How do you cover a row of aromatic side chains without stranding the charges beside them? That was the problem posed by our target, the SUKH-3 immunity protein of a toxin-antitoxin system from Herbihabitans rhizosphaerae, whose strands display tryptophan, phenylalanine and tyrosine near arginines and aspartates. Every structure and every effect on binding here came from computation, not experiment.

Here is the target: MCPAGTRVGRFHSIGLKKGIPMGSITRRQAIERCPDLGRLGDEWRWEERPLSNIALWGTCYVLGQQFGVFVYLDNSASVIRYVSDRDFDQWYGPIPAMVNCARRMLDEAA

And here is the starting design, a helical minibinder of 75 residues: NLRELLLIIEEALQSLPEEAIEIYRSVIEKVRGDRKKRRKIVDYHFKKFEEEGETKSPEEIVKEIVKWLVENFLQ

Predicted complex (target, then binder):
């Protein structure tokens, strides 16, 4: 069952390698790994991506403005502000910093 | 739509080597605050997927986008 191993961790949760899709995790599991993620409240809608190398995909809509969050398998994240249907800004960083970033954007949008 | 396109791009990007990911992210961060450059980049995303999405994998298309970003924004 084990393939001839030329790469470490290809079939287990070793977060050092990319290119081998791993099933998404639930939002609850992501919060258990990084509690700061729970600071994004119920206004966020989350999609879990099975067989994806992105753990979670979040979206939020506030007073005509749309925001996004990607949570990656290495426990980092990005925040997206959709400026129009043909323009966006994106920030990348550790989950706590990106949660702060997303919360600030929502506060400013409200 | 842009939201769905970005998901496709992000999933493809995460399957690439780390240096390609770093290049993509650095250009996206560099052009924050520059609407003209952001628009040019987004238009290229749409163009590549519209023209090549039926014949190439998302990974191949994103590799070409990263190469284009180097040629146009990091030279």
């Amino acid at each position: 069952m084990c393939p001839a191993g030329t790469r470490v961790g290809r079939f287990h949760s070793i977060g050092l390698k990319k290119g081998i899709p791993m099933g998404s995790i639930t939002r609850r599991q992501a919060i258990e790994r990084c509690p700061d993620l729970g600071r994004l409240g119920d206004e966020w809608r989350w999609e879990e991506r099975p067989l994806s190398n992105i753990a979670l995909w979040g979206t939020c809509y506030v007073l005509g403005q749309q925001f996004g969050v990607f949570v990656y398998l290495d426990n980092s994240a990005s925040v997206i502000r959709y400026v129009s249907d043909r323009d966006f800004d994106q920030w990348y960083g550790p989950i706590p910093a990106m949660v702060n970033c997303a919360r600030r954007m929502l506060d400013e949008a409200a | 739509n842009l939201r769905e396109l970005l998901l496709i791009i992000e999933e493809a990007l995460q399957s690439l080597p780390e240096e390609a990911i770093e290049i993509y992210r650095s250009v996206i961060e560099k052009v924050r605050g520059d609407r003209k450059k952001r628009r040019k980049i987004v238009d290229y995303h749409f163009k590549k997927f519209e023209e090549e999405g039926e014949t190439k994998s998302p990974e191949e298309i994103v590799k070409e986008i990263v190469k284009w970003l180097v040629e146009n924004f990091l030279q």

Each trial mutated the best design so far, which I'll call the parent.

Against the starting parent, Glu11Tyr with Glu18Phe was predicted to make a far poorer binder. On the binder's first helix, Glu11 had formed a salt bridge with target Arg49 and hydrogen bonds with Ser52 and Asn53. Tyrosine merely rested against target Leu51 and Ser52. Binder position 18 made no steady contact, so the lost polar network is the likelier cause.

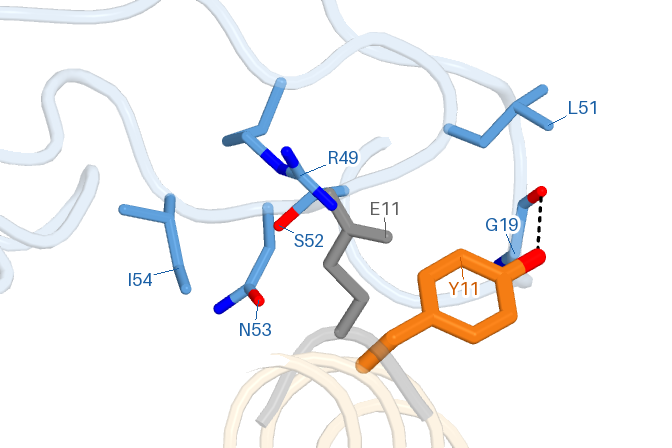
Glu11Tyr, with the old side chain gray, the new one orange, and target residues including Arg49, Ser52 and Asn53 blue. Only one of the repeated predictions is pictured each time, with dashes for its possible hydrogen bonds; a bond that most other predictions lack is treated as absent in the text.

Relative to the parent, the variant with Tyr24Met and Glu29Gln was expected to bind far worse. Both positions sat on the binder's second helix, where Glu29 had leaned on target Tyr92 and Tyr24 had grazed it. The variant could not be placed reliably, so we have no new contacts to explain the loss.

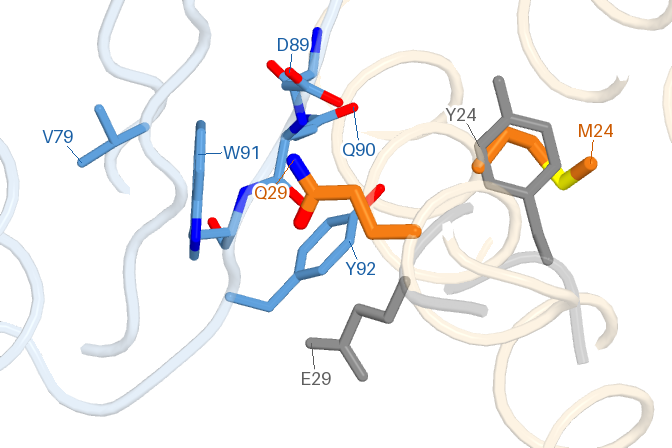
Tyr24Met and Glu29Gln, laid onto the parent's pose near target Trp91 and Tyr92.

With Arg39Ile, the computed result was essentially no change in binding. This third-helix position traded contact with target Arg86 for contact with Asp87, suggesting that its positive charge was dispensable. The parent stayed.

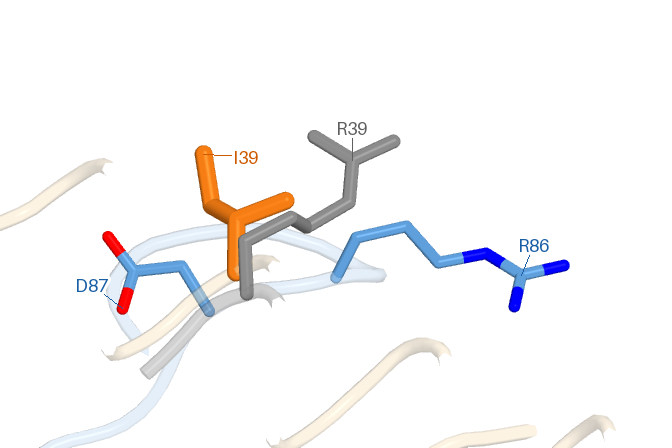
Arg39Ile beside target Arg86 and Asp87.

Arg3Phe with Arg25Met was predicted to leave a much poorer binder. Binder Arg3 had paired with target Glu47 and lain against Trp57 and Tyr82, while binder Arg25 had met target Tyr92. Hydrophobic replacements might seem suited to those rings, but no dependable pose emerged, and we cannot separate the two mutations.

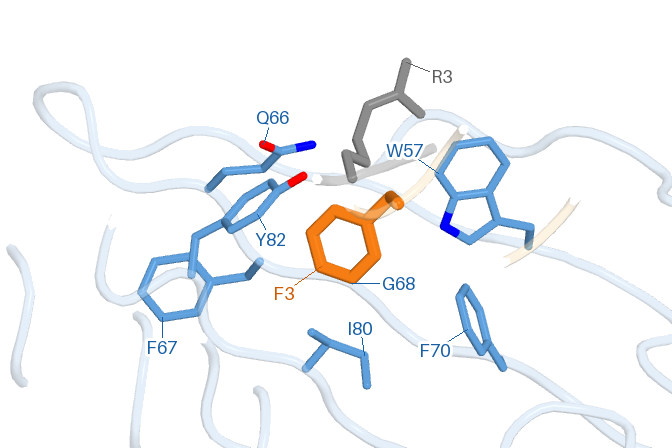
Arg3Phe among target Trp57, Phe70 and Tyr82.

Compared with the parent, the combination of Glu11Lys, Gln14Met and Arg39Ala was predicted to bind worse. Lysine gave up the glutamate's polar network and touched only target Leu51. Methionine kept target Asn53 but lost Tyr72, and alanine let go of target Arg86. Reversing a charge that had paired with target Arg49 plausibly hurt, though it was not tested alone.

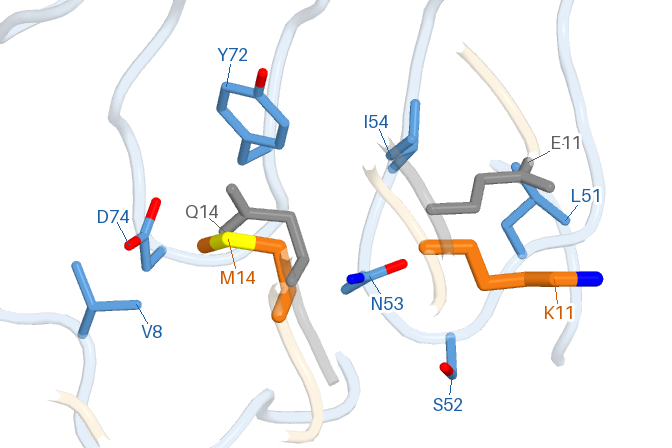
Glu11Lys and Gln14Met near target Leu51, Asn53 and Tyr72.

Taking on Leu7Pro and Glu29Asp brought a large loss of modelled binding. Proline retained the leucine's contacts with target Trp57 and Phe70 but lost Arg49, and the shorter aspartate no longer reached target Tyr92. Proline also lacks the backbone hydrogen that a helix uses for bonding, so it may have strained the binder's first helix.

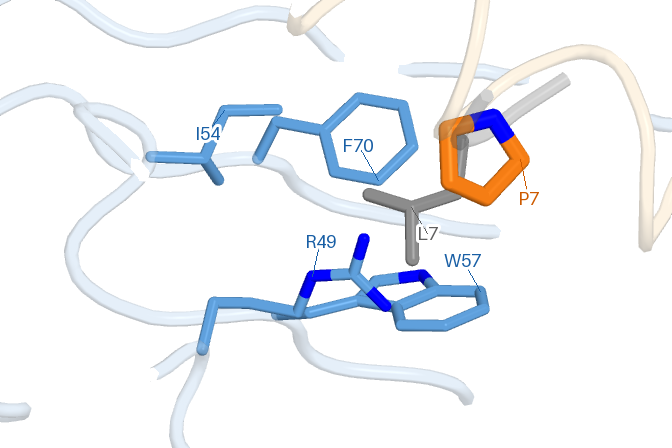
Leu7Pro facing target Arg49, Trp57 and Phe70.

Together, Leu6Lys, Leu7Trp and Glu29Phe were predicted to give a far poorer binder. Binder Leu6 had covered target Tyr82 and Phe88, next to the patch under binder Leu7, and the glutamate had touched target Tyr92. The variant had no trustworthy placement. Burying a charge and adding bulk against that aromatic surface are both reasonable suspects.

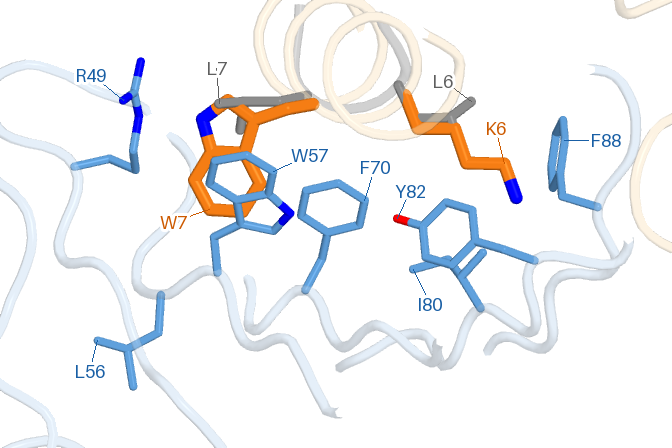
Leu6Lys and Leu7Trp, laid onto the parent's pose by target Trp57, Phe70, Tyr82 and Phe88.

Relative to the parent, the Val70Phe variant was expected to bind better, and it was carried forward. Neither side chain, on the binder's fourth helix, made steady contact with the target. Elsewhere, binder Leu2 lost target Asp87, and binder Arg38 lost a hydrogen bond to the backbone of target Phe88. The contacts don't explain this gain.

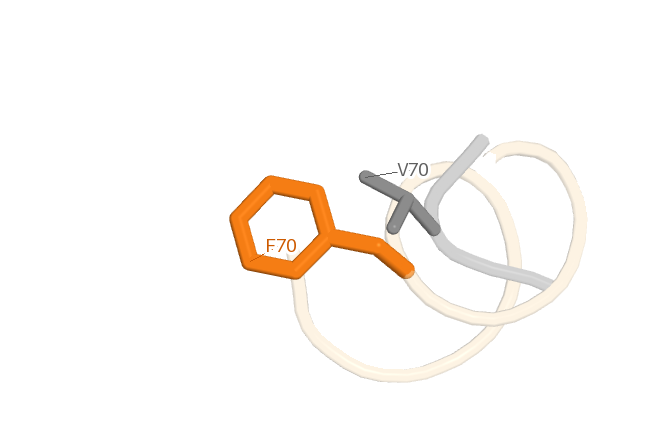
Val70Phe, with no target residue close enough to draw.

Adding Arg3Pro and Gln14Met produced a computed improvement in binding, and both joined the parent. The arginine had by then been touching target Trp57, Thr59 and Tyr82; proline kept only Tyr82. Methionine, like glutamine, met target Asn53 and Tyr72. Proline is easier to accommodate in a helix's first turn, and methionine may suit the tyrosine ring, but neither can take the credit alone.

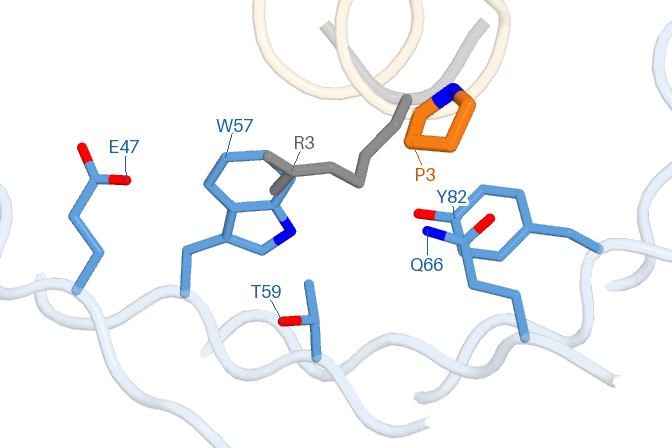
Arg3Pro near target Trp57, Thr59 and Tyr82.

Against this parent, Leu6Ala was predicted to leave a far poorer binder. Alanine still touched target Tyr82 but fell short of Phe88, and binder Leu2 lost that ring too. Here we have a single mutation, and it suggests that this position needed enough hydrophobic reach to span both rings.

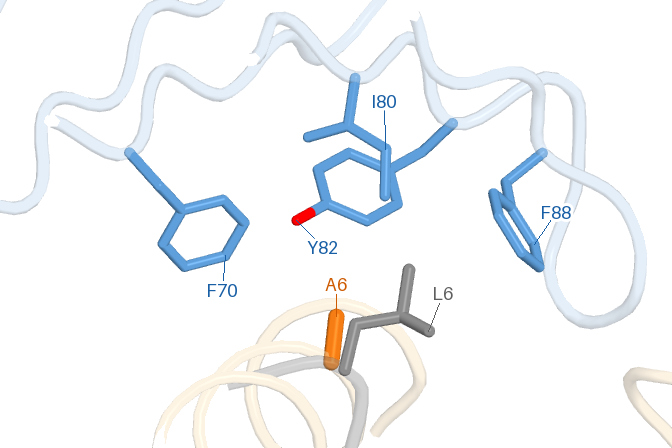
Leu6Ala opposite target Tyr82 and Phe88.

The variant carrying Ser15Gly, Arg39Ile and Val42Ala was predicted to bind better than the parent, and all three mutations were kept. Binder position 15 only brushed target Asn53, before and after. Isoleucine again exchanged target Arg86 for Asp87, and alanine preserved the valine's contacts with target Arg86 and Phe88. Since Arg39Ile alone had been neutral in an earlier parent, the gain may have involved its companions, perhaps through a closer fit of the third helix.

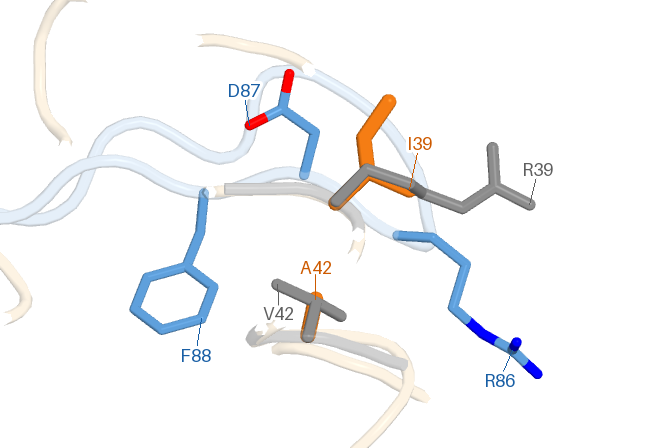
Arg39Ile and Val42Ala alongside target Arg86, Asp87 and Phe88.

With Ala42Tyr, the result was a large loss of predicted binding. Tyrosine held on to target Phe88 and even hydrogen-bonded to its backbone, but lost Arg86. The binder shifted, and its Ile28 came away from target Phe88 and Gln90. Apparently, a new hydrogen bond could not repay the cost of making room for the ring.

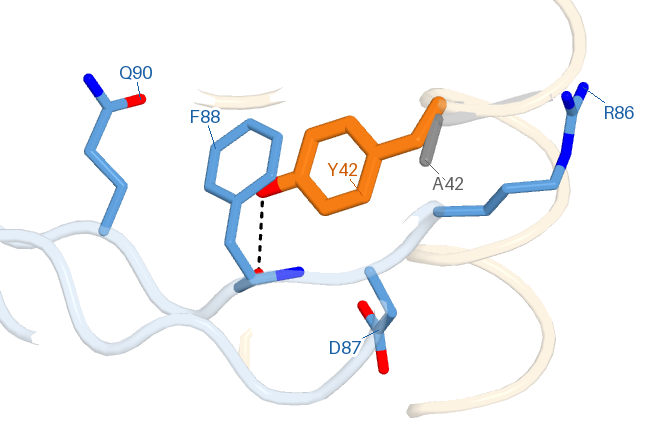
Ala42Tyr near target Arg86, Phe88 and Gln90, with the old binder laid onto the new pose.

Pro3Arg with Met14Gln, restoring two starting residues, was predicted to make a poorer binder. Arginine regained target Trp57 and Thr59, while glutamine lacked the contact that methionine had by now made with target Ile54. The pose moved, and binder Ile28 and Glu29 lost target Tyr92. This supported the proline and methionine again, though still only as a pair.

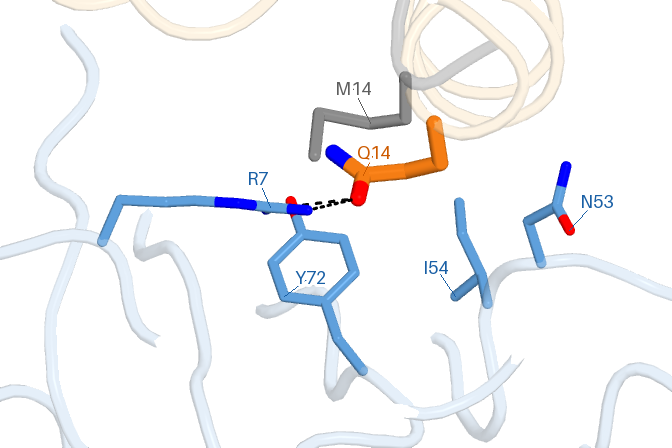
Met14Gln beside target Asn53, Ile54 and Tyr72.

Relative to the parent, the variant with Arg25Lys and Arg38Tyr was expected to bind far worse. Binder Arg25 had rested on target Tyr92, and binder Arg38 had lain against target Asp87 and Asp89, forming a salt bridge with the former. No convincing pose was found. Removing a positive charge from that acidic patch is a plausible cause, but the lysine may have contributed.

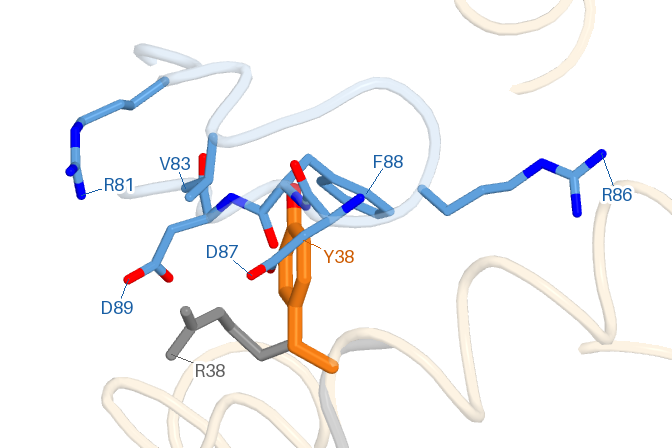
Arg38Tyr, laid onto the parent's pose near target Asp87 and Asp89.

Introducing Met14His and Ala42Lys led to a steep fall in computed binding. Histidine kept target Asn53 and Tyr72 but lost Ile54. Lysine retained the alanine's partners, which put a long, positive side chain beside target Arg86, while binder Ile28 and Glu29 lost contacts. Crowding or repulsion may have mattered, as may the missing methionine.

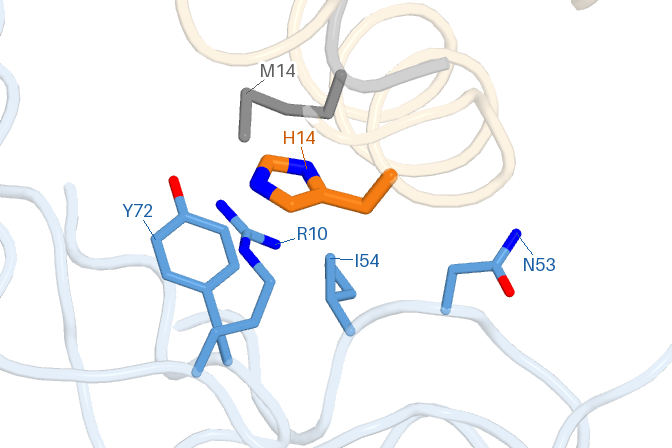
Met14His near target Asn53, Ile54 and Tyr72.

Against the parent, Leu7Thr with Ala42Gly was predicted to yield a much poorer binder. Threonine kept target Phe70 but lost Trp57, while glycine lost target Phe88 and scarcely reached Arg86. The pose shifted as well. Both mutations removed nonpolar surface and introduced residues less comfortable in a helix, so either could have been responsible.

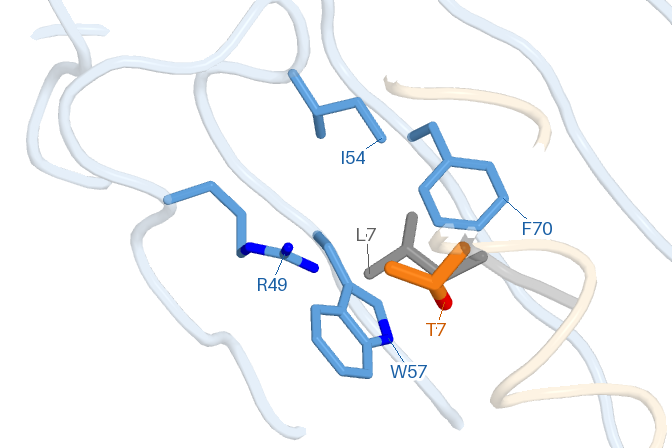
Leu7Thr facing target Trp57 and Phe70.

So the best design overall carried Arg3Pro, Gln14Met, Ser15Gly, Arg39Ile, Val42Ala and Val70Phe. It was predicted to bind far better than the start, with a confidently modelled interface.

Here is its sequence: NLPELLLIIEEALMGLPEEAIEIYRSVIEKVRGDRKKRIKIADYHFKKFEEEGETKSPEEIVKEIVKWLFENFLQ

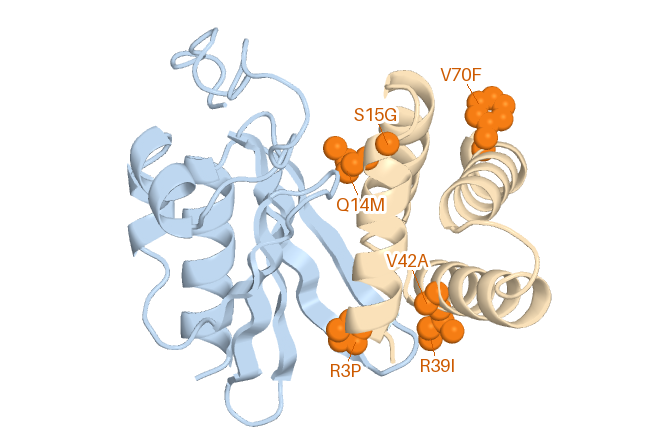
The final complex, with the target pale blue, the binder pale orange, and side chains that differ from the start as orange spheres.

What, then, did this target want from a binder? At the centre, the predictions favored leucines at binder positions 6 and 7, the first spanning target Tyr82 and Phe88, the second target Trp57 and Phe70. Binder Leu2 and Ile28 extended that hydrophobic cover, though neither was mutated. Around it, the predictions favored complementary charges: binder Glu11 against target Arg49, and binder Arg38 against target Asp87.

They also favored a small side chain, alanine, at binder position 42, along with proline at 3 and methionine at 14, although each arrived with other mutations. Phenylalanine at binder position 70 improved predicted binding without any steady target contact.

The clearest things to avoid were shrinking binder Leu6 and placing a bulky ring at position 42. Less directly, the combined mutations argued against giving up the binder's Glu11 or Arg38, putting proline or polar residues in place of its central leucines, and using lysine or glycine at position 42.